Researcher: The target is a bacterial virulence factor domain-containing protein, possibly just one domain of it.

Its sequence is: MGSPSSAGARATASSSPRSPGSRSEGSRSPELTVISWRDIPAQVVGGSGRSATRVQLSERFQEAIDAAAMKAGLHGTDGYLGEWRRAALACGDDLAVAVSAEAERIEQTMTDDDLARLARAGGRENA

The starting nanobody is: QVQLVESGGGVVQPGRSLRLSCAASGFDLGFYDMGWYRQAPGKQRELVAYIVPRGSYTRYADSVKGRFTISRDNSKNTMYLQMNSLKPEDTAVYYCARKLPGDDEFDYWGQGTQVTVSS

Predicted complex (target, then binder):
């Protein structure tokens, strides 16, 4: 892992408050996190920090998120940033396997038609 | 290995322009939100400009709107900050940083490049 100089690597975190909100405080394995914009998934993450295992879902998901944000009138506004969601999911001990499996499950279960419907609904399944 | 390397800083007179670059290696820049932050002596680090992976959303601090432009060229794995009409209050160390979309924190920061605006 590349480490910048100590001043650059950890000099200042974002001013946004941190709240783990769950039982885990970021060090407990084994959990993975699905990161979504509203109800549209974008990434699956296992672990925390620089050693986290991360899988970006295929581009069609980000395309759907962009379209949903435009439909919702949030494109170009701070409201877009406020709609990200994180959901923790229990998993097995092999985080790389668990993250890949969940990403593949999402890719196989959410069709292009599902994403198009979500985009037209502004990213909300119950809109 | 993840690296972010800023360049393009320097000493310039008020009213002049600089273009900062942030070269990424060890990861695909195109999957990350990216930000430029700055820190003046004695002050907290503040967001200057922010850009999402596809470039469709950008955000600027009020103090730089209309003067600074963030951009990215994912094919070169590089992010930019065009800084026009520089003022003495823009003097700071400028950092680039990456964040997973939806995370609370940036997970990697560059070492910074000094920008000094003085007559």
């Amino acid at each position: 892992m590349g480490s910048p100089s100590s001043a650059g690597a950890r000099a200042t975190a974002s001013s946004s408050p941190r709240s783990p909100g769950s039982r885990s405080e970021g060090s407990r394995s084994p959990e993975l996190t699905v990161i979504s914009w509203r109800d549209i998934p974008a990434q699956v993450v296992g672990g925390s920090g620089r050693s986290a295992t991360r899988v970006q879902l295929s581009e069609r998901f980000q395309e759907a998120i962009d379209a949903a944000a435009m439909k919702a009138g949030l494109h170009g506004t701070d409201g877009y940033l406020g709609e990200w969601r994180r959901a923790a999911l229990a998993c097995g001990d092999d985080l790389a396997v668990a993250v890949s499996a969940e990403a593949e499950r999402i890719e196989q279960t959410m069709t292009d038609d599902d994403l198009a419907r979500l985009a037209r609904a502004g990213g909300r399944e119950n809109a | 290995q993840v690296q972010l390397v800023e360049s393009g800083g320097g000493v310039v007179q008020p009213g002049r322009s600089l273009r900062l670059s942030c070269a990424a290696s060890g990861f695909d820049l195109g999957f990350y939100d990216m930000g430029w932050y700055r820190q003046a002596p004695g002050k907290q680090r503040e967001l200057v400009a922010y850009i999402v992976p596809r470039g469709s959303y950008t955000r600027y601090a009020d103090s730089v709107k209309g003067r600074f432009t963030i951009s990215r060229d994912n094919s070169k794995n590089t992010m930019y900050l065009q800084m026009n009409s520089l003022k003495p209050e823009d003097t700071a160390v400028y950092y680039c940083a990456r964040k997973l979309p939806g995370d609370d924190e940036f997970d990697y920061w560059g070492q910074g490049t000094q920008v000094t605006v003085s007559s």

Where does it sit?

Modeller: On a surface of helices, strands and loops. Broadly, CDR2 faces acidic helical residues and their neighbours, while CDR3 faces strands bearing arginines. Numbering is sequential along each chain, not an antibody scheme. All structures and binding changes here are computed, not measured. Each trial is compared with the parent, the best design so far.

Researcher: Is Y57N/G102N/F106L tolerated without loss of affinity?

Modeller: No, predicted affinity falls sharply. In the parent, binder Tyr57 lies against target Gly76, Thr77, Tyr80 and Leu81, and binder Gly102 hydrogen-bonds through its backbone to target Arg86. Binder Phe106 has no lasting contact. The variant cannot be placed reliably, so no single substitution takes the blame.

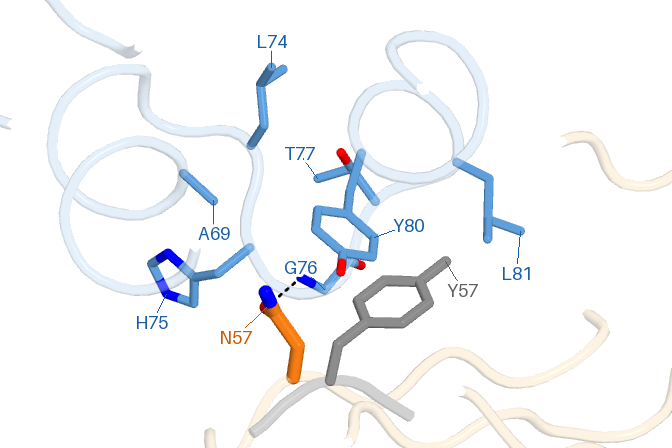
Y57N near target Gly76, Thr77, Tyr80 and Leu81, with the old side chain gray, the new one orange and target residues blue. The close-ups each come from a single predicted structure, whose polar contacts are dashed; only those that persist from model to model count as bonds in the text.

Researcher: Should G30R/F31R go into affinity maturation?

Modeller: Yes; it greatly boosts predicted binding and becomes the parent. Binder Arg30 forms a salt bridge with target Glu59, where glycine made no stable contact. Binder Arg31 keeps phenylalanine's packing against target Gln56, adds packing against Glu59, and hydrogen-bonds to Gln56 and the Leu57 backbone. Long, positive hydrogen-bond donors plausibly suit this polar, acidic patch.

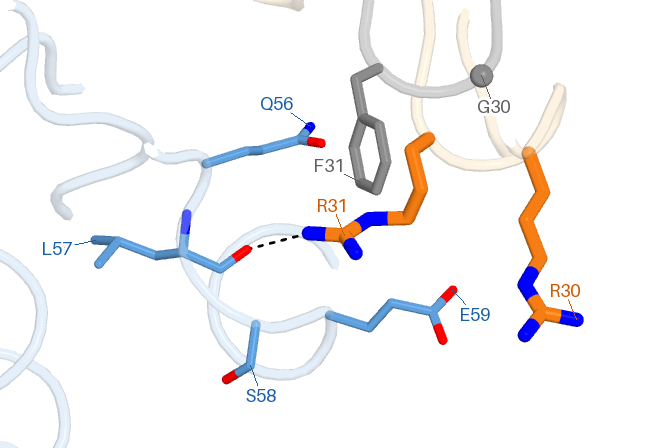
G30R/F31R beside target Gln56, Leu57 and Glu59.

Researcher: What's the binding outcome of R31F/Y57F/G102F?

Modeller: A large predicted reduction, with no dependable pose. The binder gives up Arg31's side-chain hydrogen bonds and the Tyr57 hydroxyl that can bond to target Asp78. Phenylalanine at binder position 102 may also crowd target Arg86, but these effects cannot be separated.

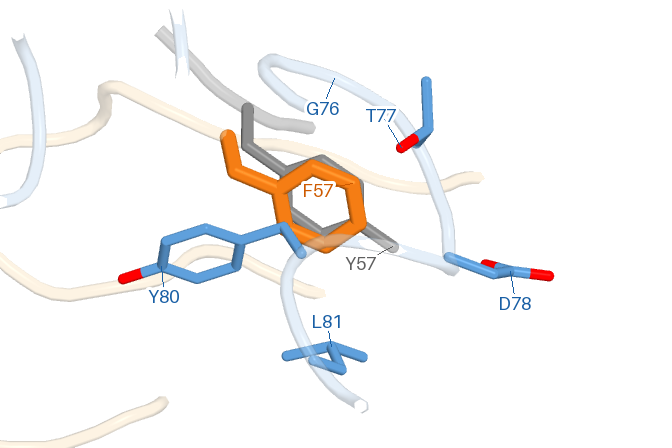
Y57F near target Thr77, Asp78 and Leu81.

Researcher: Is Y57N tolerated by itself?

Modeller: Yes, with predicted affinity about unchanged, so the parent stays. Binder Tyr57 touched target Gly76, Thr77 and Leu81 and bonded to Asp78. Asparagine instead meets target His75 and Tyr80 and bonds to the Gly76 backbone. The pose shifts, bringing binder Tyr50 against target Leu81 and binder Val52 against target Tyr80, which may compensate.

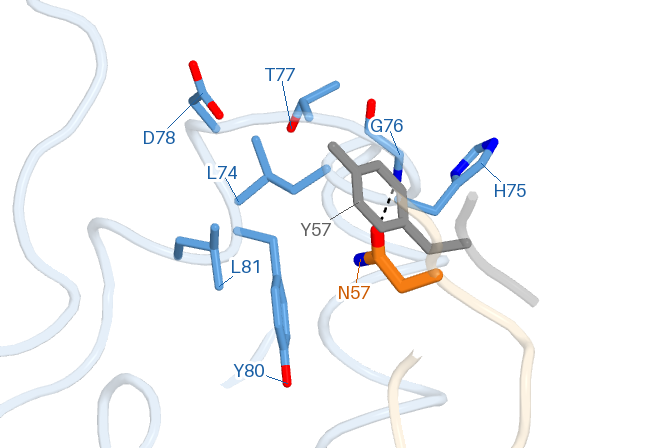
Y57N among target His75, Gly76 and Tyr80.

Researcher: Should Y50N/L100I be carried forward?

Modeller: No; it is expected to undermine binding severely. Binder Tyr50 only grazed target Leu81, while binder Leu100 rested on target Gln43 and Gln56. Isoleucine branches nearer the backbone and might fit less well, but there is no trustworthy pose to explain the loss.

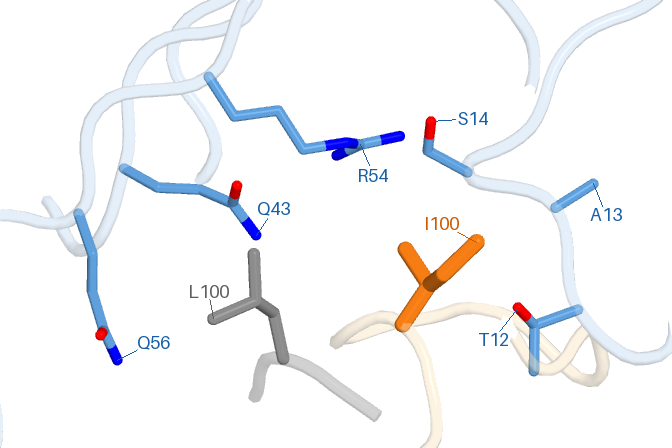
L100I laid onto the parent's pose, near target Gln43, Arg54 and Gln56.

Researcher: What does R31N/D104E do to binding?

Modeller: Modelled binding drops steeply. Binder Asn31 merely brushes target Gln56, apparently too short to reproduce arginine's network. Binder Glu104 loses aspartate's salt bridge to target Arg86 despite keeping the charge. Either loss could matter.

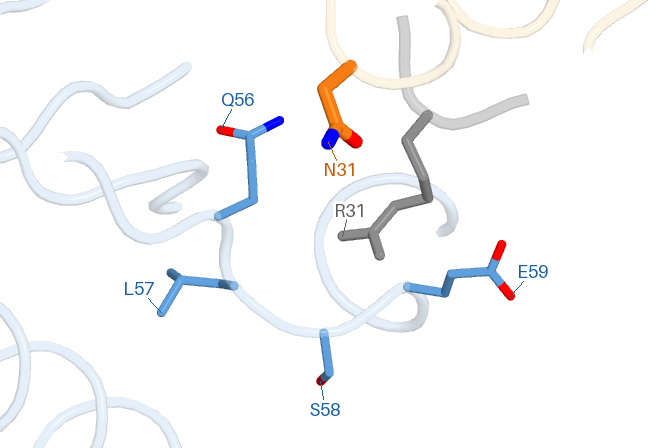
R31N beside target Gln56, Leu57 and Glu59.

Researcher: Can the binder take P101Q without losing affinity?

Modeller: No, predicted affinity declines. Like proline, binder Gln101 touches target Trp84 and bonds through its backbone to Gln43, and it even adds a hydrogen bond to target Gln62. The contacts don't explain the decline; perhaps proline's rigidity helps hold CDR3 in shape.

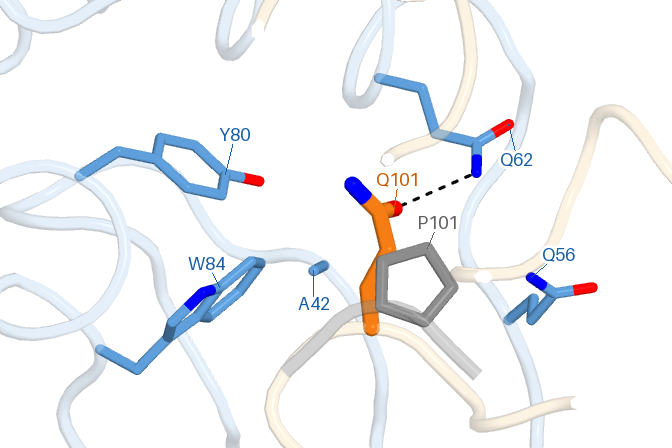
P101Q near target Gln62 and Trp84.

Researcher: Does Y57F/T58I/D104P belong in the maturation round?

Modeller: No; it weakens computed binding. Binder Phe57 still packs broadly but loses the hydrogen bond to target Asp78, and binder Pro104 cannot keep the salt bridge to target Arg86. Binder position 58 has no persistent contact either way. The lost polar interactions are plausible causes.

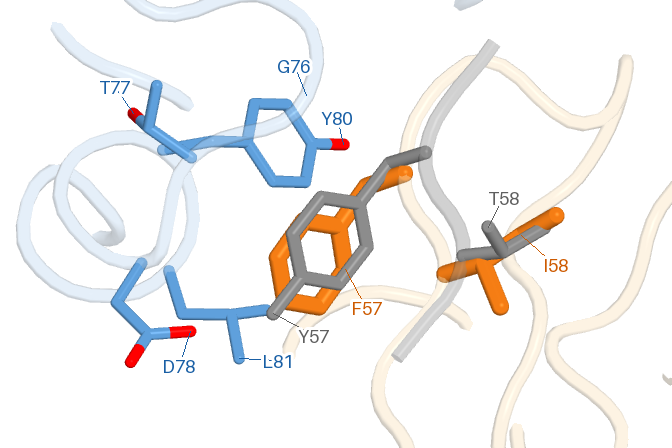
Y57F/T58I with target Asp78, Tyr80 and Leu81.

Researcher: What's the outcome of Y57F/G102A/D103E?

Modeller: A large reduction in predicted binding. In the parent, binder Asp103 bonds to target Gln43 and pairs with target Arg54, next to binder Gly102's backbone bond to target Arg86. Enlarging both might distort the loop, while binder position 57 again loses its hydroxyl. Without a reliable pose, that remains conjecture.

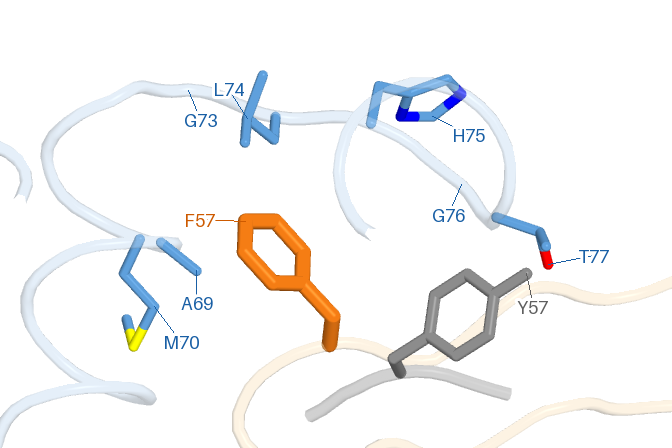
Y57F near target Met70, His75 and Gly76.

Researcher: Is R31E/F106L tolerated?

Modeller: No, much of the predicted affinity is lost, and the binder's placement becomes uncertain. Binder Arg31 lay against target Glu59, so glutamate there could be repelled. Binder Phe106 had no stable target contact, though replacing it could affect loop shape.

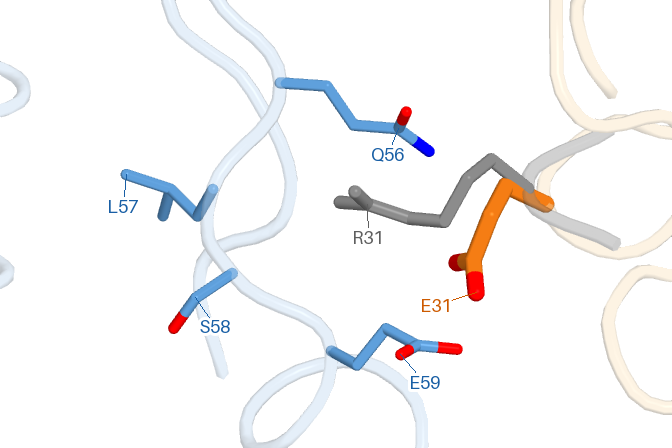
R31E laid onto the parent's pose, beside target Gln56 and Glu59.

Researcher: Should L100Y go forward?

Modeller: Yes; it strengthens predicted binding and joins the parent. Binder Tyr100 keeps leucine's contacts with target Gln43 and Gln56 and also reaches target Arg54. An aromatic ring probably suits these flat polar groups. As the pose adjusts, binder Val52 meets target Tyr80, while binder Arg54 loses its salt bridge to target Asp66.

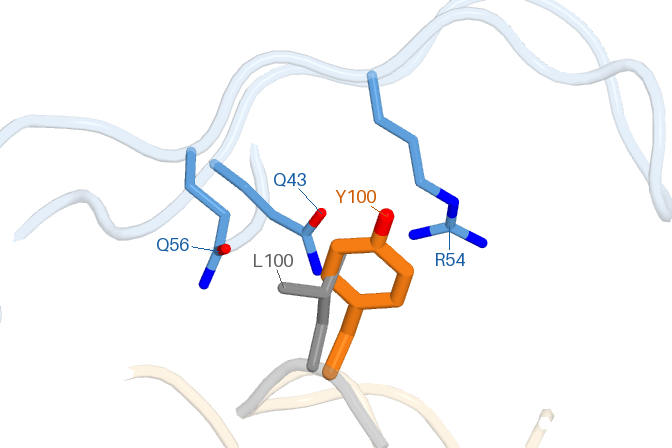
L100Y with target Gln43, Arg54 and Gln56.

Researcher: How does binding respond to Y50R/Y100V/P101L?

Modeller: With a large predicted fall. Binder Tyr50 leaned on target Leu81, binder Tyr100 covered target Gln43, Arg54 and Gln56, and binder Pro101 sat against target Trp84. Removing all three rings may dismantle that packing, but no convincing pose emerges to show it.

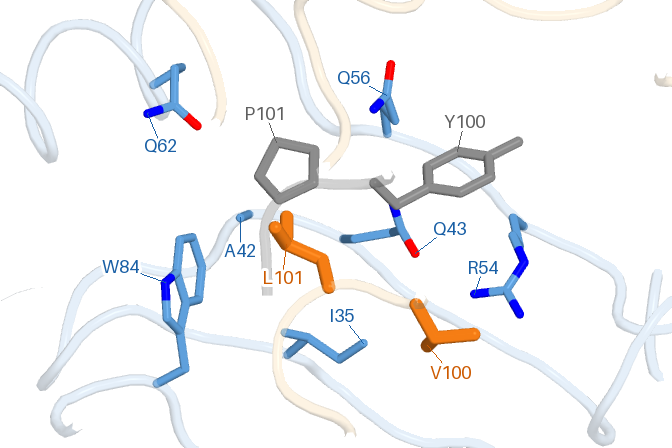
Y100V/P101L near target Gln43, Arg54 and Trp84.

Researcher: Is affinity preserved with D28T/V52T/S56I?

Modeller: Yes, it is even predicted to improve, making this the parent. Binder Ser56 hydrogen-bonded to target Asp66; isoleucine instead nestles against target Asp66, His75 and Tyr80, with a backbone-to-backbone bond to Gly76. Binder Thr52 touches target Tyr80 as valine did, and binder position 28 still has no steady contact. Fuller packing by Ile56 is a plausible explanation, though the trial doesn't isolate it.

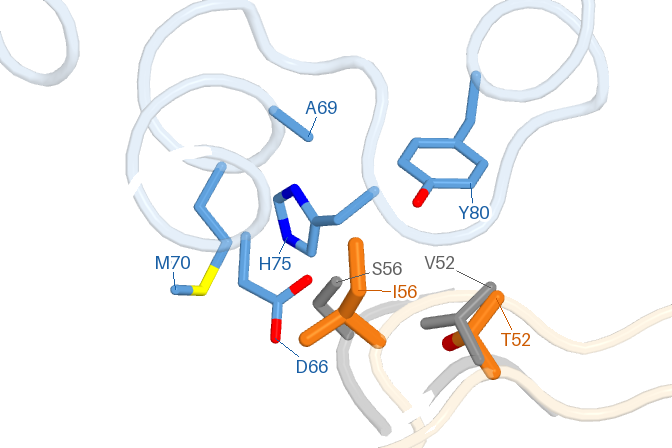
V52T/S56I beside target Asp66, His75 and Tyr80.

Researcher: Should L29F/P53R/G55S enter the maturation round?

Modeller: No; computed binding suffers badly. Binder Pro53 touched target Gln62, and arginine keeps that contact while adding hydrogen bonds there and a salt bridge to target Asp66. Binder positions 29 and 55 have no lasting contacts before or after, and binder Ile56 loses target His75. The contacts hardly explain so large a drop; replacing proline and glycine may strain CDR2.

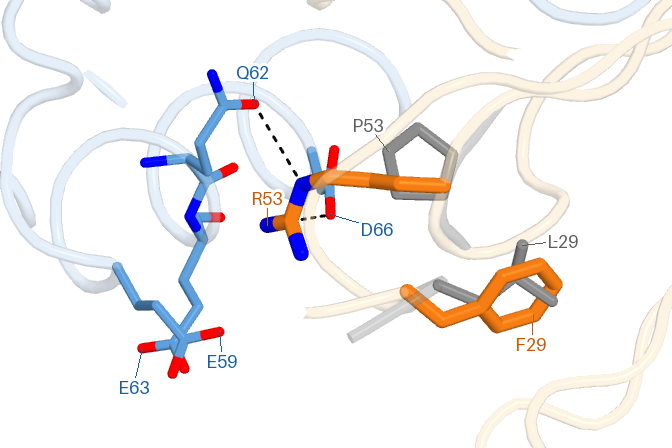
L29F/P53R with the parent laid onto the new pose, showing target Gln62 and Asp66.

Researcher: What's the binding outcome of R31L/P101Q?

Modeller: A predicted reduction. Binder Leu31 makes backbone bonds to target Gln56 and Gln62, but lacks arginine's packing and its bond to target Leu57. Binder Gln101 retains proline's contacts and again adds target Gln62. P101Q was unfavorable alone, so leucine's share is unclear.

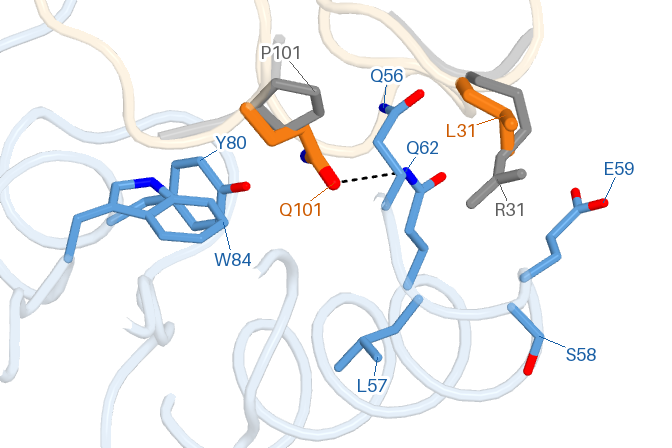
R31L/P101Q near target Gln56, Glu59, Gln62 and Trp84.

Researcher: Which design comes out best overall?

Modeller: The one carrying D28T/G30R/F31R/V52T/S56I/L100Y, predicted to bind far better than the start, with a confidently modelled interface.

Its sequence is: QVQLVESGGGVVQPGRSLRLSCAASGFTLRRYDMGWYRQAPGKQRELVAYITPRGIYTRYADSVKGRFTISRDNSKNTMYLQMNSLKPEDTAVYYCARKYPGDDEFDYWGQGTQVTVSS

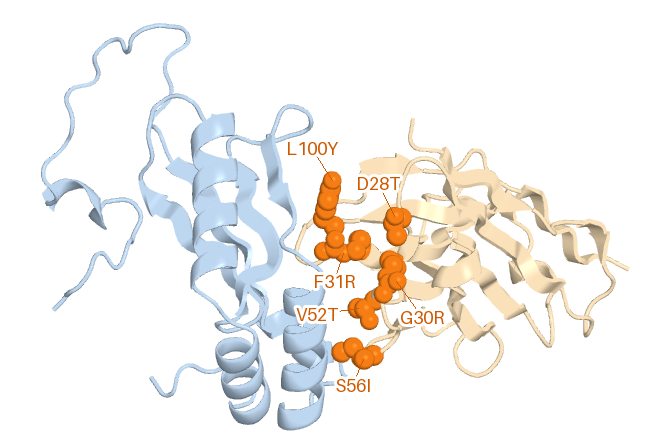
The whole final complex, with the target pale blue, the binder pale orange and side chains that differ from the start as orange spheres.

Researcher: What does this target want from a binder?

Modeller: In CDR1, the predictions favor arginines at 30 and 31, facing target Glu59 and Gln56. In CDR2, they favor compact Thr52 and hydrophobic Ile56 against target Tyr80, with Pro53 retained and binder Arg54 paired with target Asp66, as it is in the final complex. Binder Tyr57 packs broadly, although asparagine does about as well in the one isolated comparison.

In CDR3, they favor an aromatic Tyr100 over target Arg54 and Gln56, binder Pro101 against target Trp84, binder Gly102 beside target Arg86, and acidic binder Asp103 paired with target Arg54.

They discourage glutamine at binder position 101 and, on evidence from combined substitutions only, replacing the binder's Arg31, Tyr50, Pro53, Gly102 or Asp104. Extra hydrogen bonds gained at the cost of a loop proline bring no predicted benefit here.